The target was a DUF1476 domain-containing protein from Rhodospirillales.

Target sequence: MSNSFNDREKAFESKFSHDQETDFKINARRNKLLGLWAAGKLGLSDDEADAYAQEVVKADFEEVGHDDVVRKVLADFTEKGIDISKHLIETELLKLTAVAREQVVSKE

Starting antibody Fv, numbered sequentially along each chain: VH: QVQLLESGAELARPGASVKLSCKASGYDFTDHILQWVRQRPGQGLEWIGAIAPEYNAARYSQKFKGKATLTADTSSSTASMQLSSLASEDSAVYYCARSKSAMDYWGQGTSVTVSS VL: DIQMTQSPSSLSASLGGKVTITCKANQDTDNYLAWYQHKPGKGPRLLIYYASRLASGISSRFSGSGSGRDYSFSISNLEPEDAATYYCLQGLNNRFTFGGGTKLEIK

The predicted pose of the binder on its target:
Amino acid sequence: MSNSFNDREKAFESKFSHDQETDFKINARRNKLLGLWAAGKLGLSDDEADAYAQEVVKADFEEVGHDDVVRKVLADFTEKGIDISKHLIETELLKLTAVAREQVVSKE
Amino acid sequence: QVQLLESGAELARPGASVKLSCKASGYDFTDHILQWVRQRPGQGLEWIGAIAPEYNAARYSQKFKGKATLTADTSSSTASMQLSSLASEDSAVYYCARSKSAMDYWGQGTSVTVSS
Amino acid sequence: DIQMTQSPSSLSASLGGKVTITCKANQDTDNYLAWYQHKPGKGPRLLIYYASRLASGISSRFSGSGSGRDYSFSISNLEPEDAATYYCLQGLNNRFTFGGGTKLEIK
């Protein structure tokens, strides 16, 4: 390893400097995962599931927090007659937030 | 050697739409957020929105919701902003910027002029 | 929306001197605050991020401080190339707001 101190310093600065950027990417990844989960409940496949997940990703970025995402998924479930509660959706969202954080952080 | 190359100046009529582009090089396009900022003549800087290219996930200033639409094409490393229903107050210089902890690399700016 | 009040809107100072510019937010911004230099015909340049961290390649003549809602930016040993407009930018929750700007003239 030629200059490992400089390599470690660059890695530290990159990780440290991404607090807001990392949160942005974690939230986007989390919403994609939730969208895929919800697409499964809606009976959507492959391309349709990916398209639905993208709609979920777009929903969160209109307001602060996650209320837009949960509201969209709940509305879509209600429209299709799927009996999944707001609380269950929020529970899945919390689980998927941890998964998304792991995936985004390990990638960096 | 990070570079953001913005598209050329635009002249448009009121009510029209324009699409501005920002081609990134010198880094992995999907690793960082891109942001858009404008400056109207004689005015300060205004934030328009940001996009995470990997997911095409965008966030907008409330003022520009419905006016601006952000997209990203990871295959060409190009971010785009469409401005719709142009009015004279949309005449400005528009910048794209890469964001890590903050907007550390900026494009040269694209001038948009809306005149009747 | 978080509002930023930047003061003063303009100022004039002598070479070798020191100036201080302030930004006040109407809400706590948790140190997600940056300072930019902008000259006509060029893109803005990042000077300070996360309230007090100096950006790569930027002279230590530039400094930032503050927390909560009140932030300050200073330039010491003013040089002719410091003539520019300076902006703060808050970025809490990845929603950003620029201050109104401060035009600095060097006498």

All structures and outcomes here were computed predictions, and none was measured at the bench.

The first candidate was VH R59P + VL Y32L + VL L92Q. VH R59 had rested on target F24 and F61, VL Y32 lay against target Q20, and VL L92 grazed Q20. The bottom line was poorer predicted binding, so the starting design remained the parent. The proline kept both aromatic partners and the leucine reached target D19 and Q20, while the glutamine made no lasting contact. Target E62 lost its salt bridge to VH K65 and its hydrogen bond to VL R95, which may have contributed.

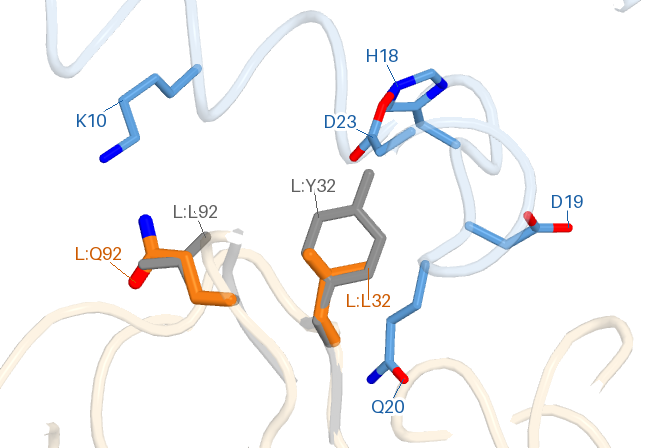
VL Y32L + VL L92Q near target D19 and Q20, with the old binder laid onto the new pose, old side chains gray, new ones orange and target residues blue. Only one of the repeated predictions is pictured each time, with dashes for its possible hydrogen bonds; the description keeps to bonds found in a majority of the models.

VH R59P + VL R53N + VL R95M again replaced the arginine beside target F24 and F61. VL R53 had no steady partner, and VL R95 had hydrogen-bonded to the backbone of target E62. The set was a predicted loss for binding. Neither new VL residue engaged the target, and the VH K65 salt bridge disappeared again. The shared proline was a plausible cause, though it was never tested alone.

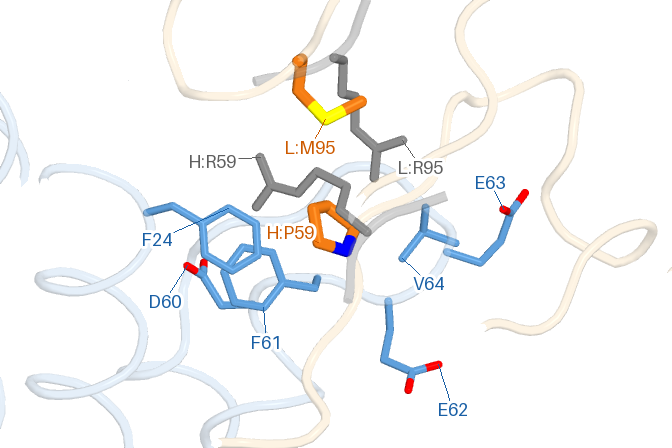
VH R59P + VL R95M with target F24, F61 and E62.

VH A52L + VH E54D + VH Y55V altered CDR-H2. The alanine had touched target F24, the glutamate paired with target K107, and the tyrosine covered target A28, R29 and K32. Predicted affinity improved, and this candidate became the parent. VH L52 met target K25, VH D54 paired with target R29, and VH V55 retained target A28, K32 and a backbone hydrogen bond to Q54. New backbone bonds joined VH S101 to target E21 and VL N93 to target Q20, although VH H32 and VH K65 lost contacts. Redistributing bulk within the loop may have seated the Fv better against the helix, but no single mutation could be credited.

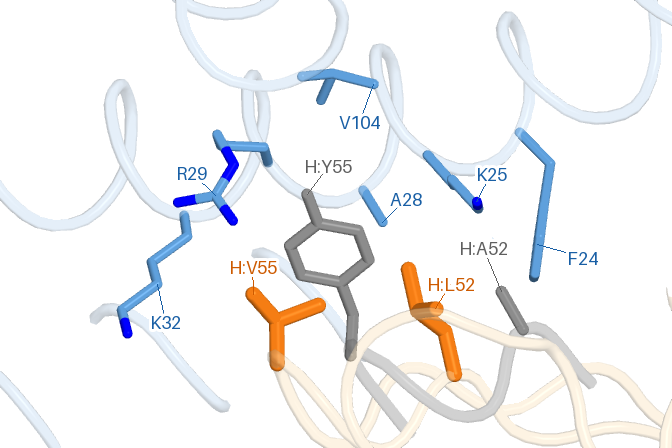
VH A52L + VH Y55V with target F24, K25, A28, R29 and K32.

In CDR-L3, VL G91P + VL L92I + VL N94S changed residues around target Q20. The glycine and asparagine had hydrogen-bonded to it, the leucine brushed it, and the asparagine also lay against target F24. The net result was poorer modelled binding. The pose shifted, the proline rested on Q20, the isoleucine had no partner, and the serine only skimmed target F24 and N27. The loop's hydrogen bonds to Q20 were gone, including that from VL N93, which probably outweighed new VH packing.

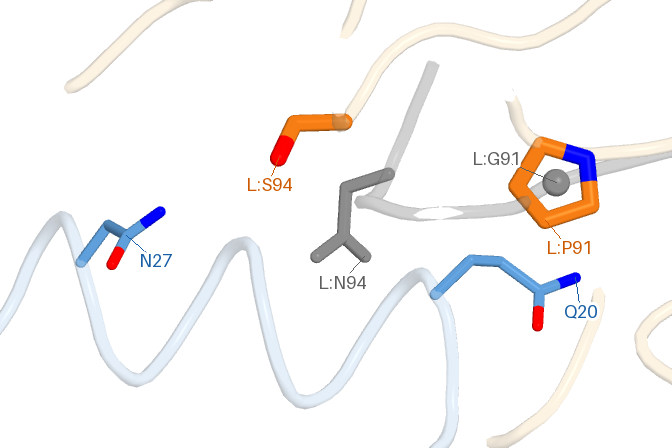
VL G91P + VL N94S near target Q20 and N27, with the old binder laid onto the new pose.

Next came VH S101N + VL Y32R + VL Y50F. The VH S101 backbone had bonded to target E21, VL Y32 contacted target F16 and Q20, and VL Y50 touched target S17. Together they were a large loss for predicted binding. The arginine formed a salt bridge with target D23 and the phenylalanine stayed on S17, but the pose moved. Backbone hydrogen bonds to both E21 and Q20 broke, and the new charge pair apparently could not compensate.

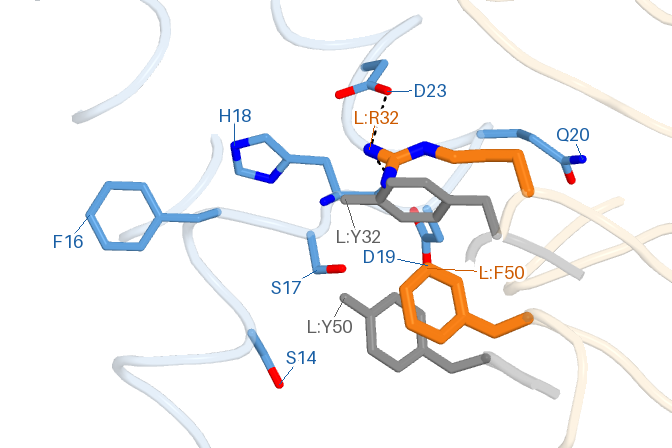
VL Y32R + VL Y50F with target S17, H18, Q20 and D23.

VH D28E + VH T30L + VL N94D replaced two VH residues at the fringe of target K107 and the asparagine bonded to the target Q20 backbone. Computed affinity was reduced. In a shifted pose, neither new VH residue held a contact, while VL D94 stayed on target F24 and bonded to target N27. Aspartate lacks asparagine's hydrogen-bond donor, which could explain the lost Q20 bond. The backbone bonds from VH S101 and VL N93 also vanished.

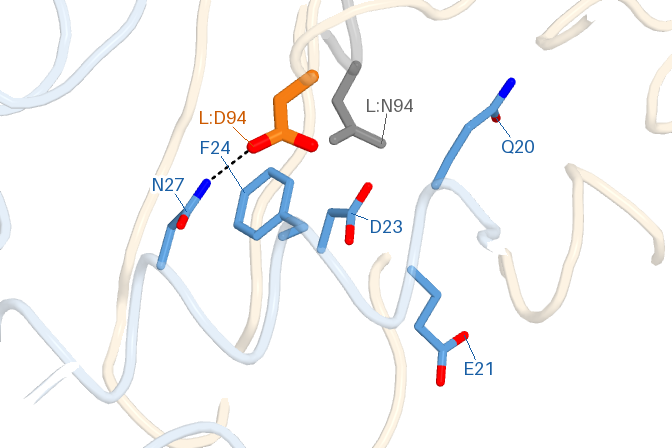
VL N94D with target Q20, F24 and N27.

In VH D54E + VL Y50E + VL R53Y, the outgoing aspartate had paired with target R29, the tyrosine touched target S17, and the arginine had no steady contact. The bottom line was poorer predicted binding. VH E54 reached both target R29 and K107, but neither VL replacement engaged the target, and VH S101 lost its bond to target E21. Those losses may have cost more than an added salt bridge supplied.

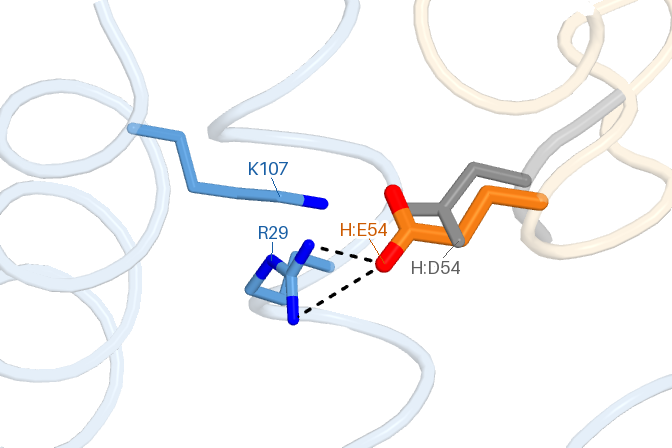
VH D54E with target R29 and K107.

VH K100D reversed the charge of a CDR-H3 residue that had only grazed target E21. It was a predicted gain for binding and was carried forward. The aspartate sat near the like-charged E21, so local contacts did not explain the result. Elsewhere, VH K65 regained its salt bridge with target E62 and VL Y32 settled against target H18, suggesting an indirect effect.

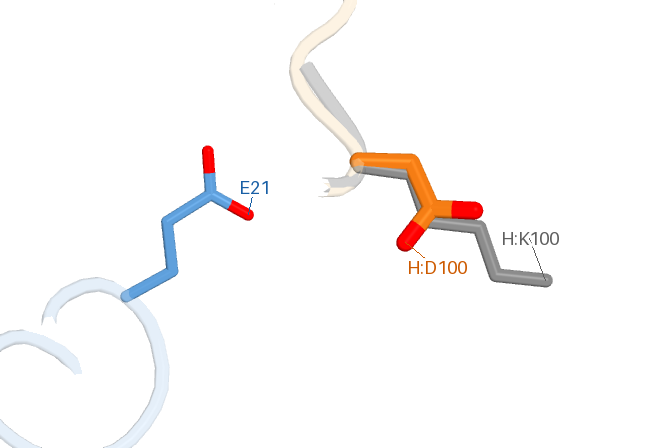
VH K100D with target E21.

VL L92D replaced a leucine in marginal contact with target Q20. Predicted affinity was essentially unchanged, and the parent was kept. The aspartate was just as peripheral, which probably explained why a charge was tolerated there.

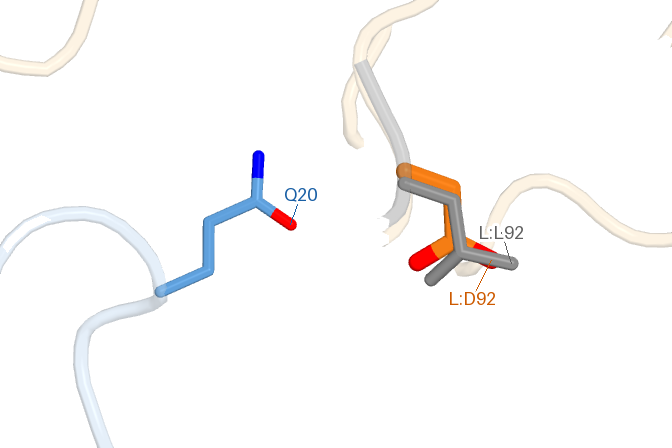
VL L92D with target Q20.

VH D31N + VH L52T + VL R95L followed. The aspartate's backbone had bonded to target K25, the leucine lay against K25, and the arginine now only brushed target E62. On balance, modelled binding was about the same, and the mutations were not retained. VH N31 kept the backbone bond and added a hydrogen bond to target K107, VH T52 touched target F24 and K25, and VL L95 had no partner. The loss of a bond from VH N56 to target Q54 may have offset the additions.

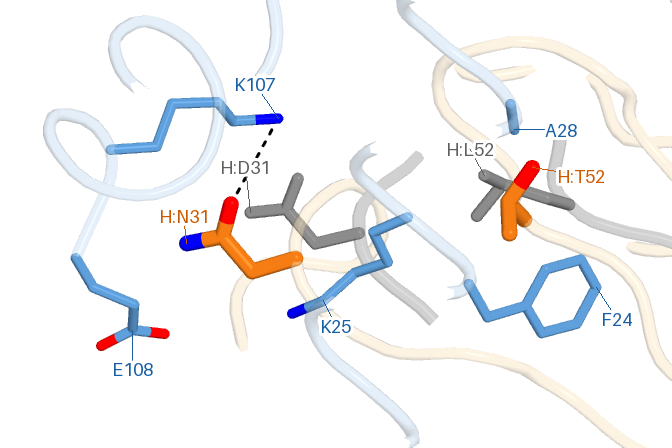
VH D31N + VH L52T with target F24, K25 and K107.

VL Y32W enlarged a ring that had lain against target H18 and Q20 and hydrogen-bonded to the H18 backbone. It was predicted to be binding-neutral, so the tyrosine stayed. Tryptophan covered target S17 and Q20 and bonded to Q20, apparently an even trade between aromatic side chains that can donate a hydrogen bond.

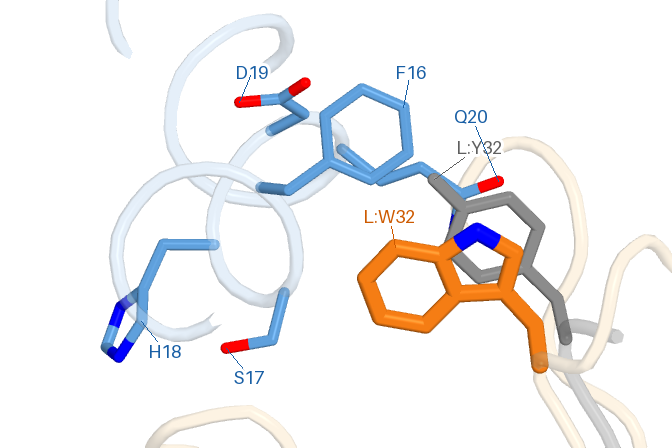
VL Y32W with target S17, H18 and Q20.

VH I33K + VH D100Y + VL L92N replaced the isoleucine on target E21 and F24, the aspartate near E21, and the leucine at the edge of target Q20. Expected affinity fell sharply. The lysine formed a salt bridge with E21 and the tyrosine leaned against it, while the asparagine remained peripheral. However, the pose shifted, and E21 lost its hydrogen bonds to VH S99 and VH S101. The larger side chains may have crowded out that polar arrangement.

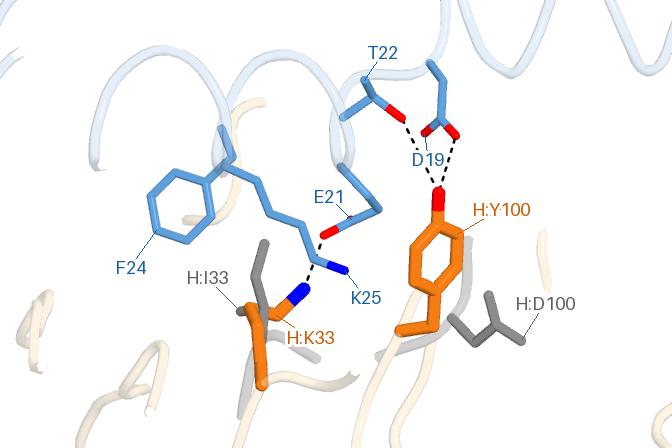
VH I33K + VH D100Y with target E21, F24 and K25.

VH D100P changed only the aspartate near target E21. The outcome was poorer predicted binding. Proline removed the like-charge pairing but scarcely reached target S17 and E21, and the shifted pose again lacked the VH S99 and VH S101 bonds. Its constrained backbone probably distorted the loop between them.

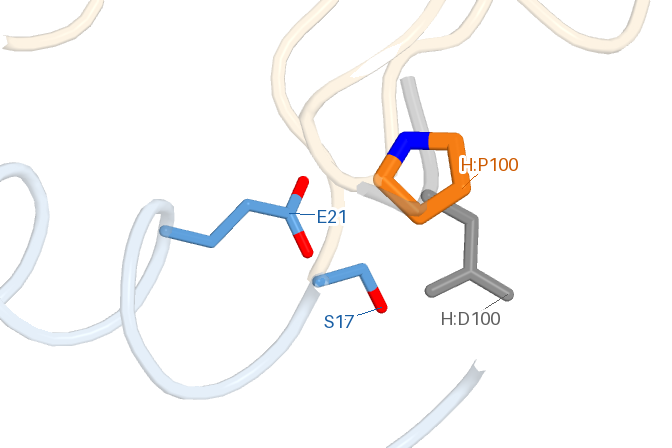
VH D100P near target S17 and E21, with the old binder laid onto the new pose.

VL Y50F removed the hydroxyl from a tyrosine that had touched and hydrogen-bonded to target H18. The mutation was binding-neutral in the prediction and was not kept. Phenylalanine only skimmed target S17 and H18, and VL Y32 also let go of H18, while VH V55 gained contact with target R29. The H18 contacts therefore seemed dispensable or readily offset.

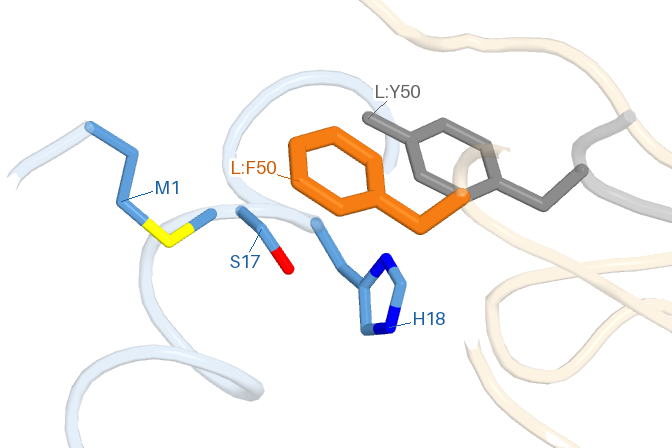
VL Y50F with target S17 and H18.

VL N94F replaced the asparagine that had bonded to the target Q20 backbone and rested against Q20 and F24. Predicted affinity improved, making this the parent. The ring lay against target E21 and F24, while VH I33 gained target K25 and VL Y32 bonded to the target S17 backbone. Aromatic packing probably repaid the lost hydrogen bond, as the smaller serine and aspartate in earlier combinations may have been unable to do.

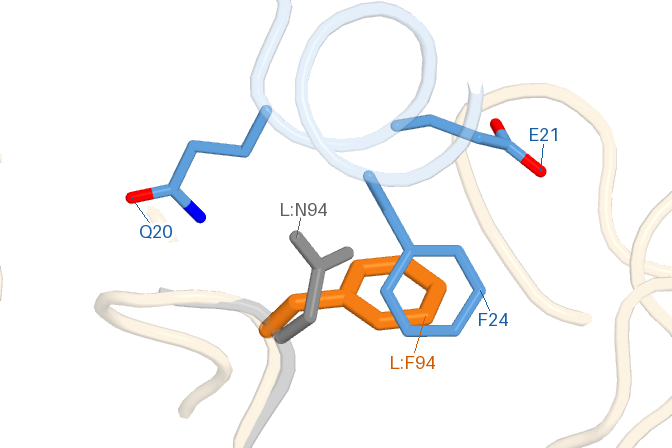
VL N94F with target Q20, E21 and F24.

VH I33D replaced the isoleucine lying across target E21, F24 and K25. It was a large predicted loss for binding. That packing disappeared, the new carboxylate sat near E21, and the VH S99 bond to E21 broke. Lost hydrophobic contact and charge repulsion were the likely causes.

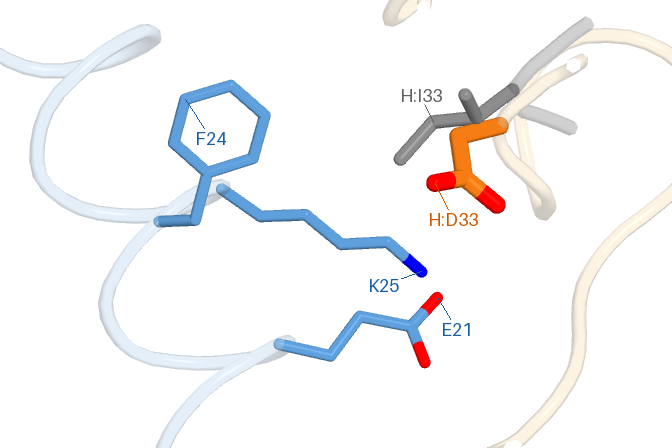
VH I33D with target E21, F24 and K25.

The best design carried VH A52L + VH E54D + VH Y55V + VH K100D + VL N94F and was predicted to bind far better than the start, with a confidently modelled interface.

Final sequence: VH: QVQLLESGAELARPGASVKLSCKASGYDFTDHILQWVRQRPGQGLEWIGAILPDVNAARYSQKFKGKATLTADTSSSTASMQLSSLASEDSAVYYCARSDSAMDYWGQGTSVTVSS VL: DIQMTQSPSSLSASLGGKVTITCKANQDTDNYLAWYQHKPGKGPRLLIYYASRLASGISSRFSGSGSGRDYSFSISNLEPEDAATYYCLQGLNFRFTFGGGTKLEIK

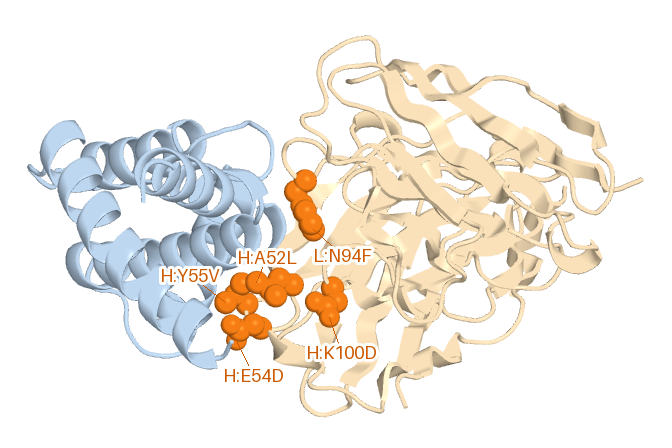
The final complex, with the target pale blue, the binder pale orange and side chains that differ from the start as orange spheres.

Overall, the predictions favored hydrophobic packing around target E21, F24 and K25, supplied by isoleucine at VH 33, phenylalanine at VL 94 and leucine at VH 52. That leucine was favored as part of a set, with an aspartate at VH 54 pairing with target R29 and K107 and a compact valine at VH 55 against target A28, R29 and K32. VH R59 covered target F24 and F61, while VH D31 and VH K65 paired with target K107 and E62, respectively.

The predictions also favored preserving the hydrogen bonds from VH S99 and VH S101 to target E21, and from the VL G91 and VL N93 backbones to target Q20. Aspartate was preferred to lysine or proline at VH 100, despite its charge. Tryptophan at VL 32, phenylalanine at VL 50 and aspartate at VL 92 were each tolerated. The clearest things to avoid were an acid at VH 33 and proline at VH 100, along with combinations that broke the bonds to target Q20 or E21, even when they added a salt bridge.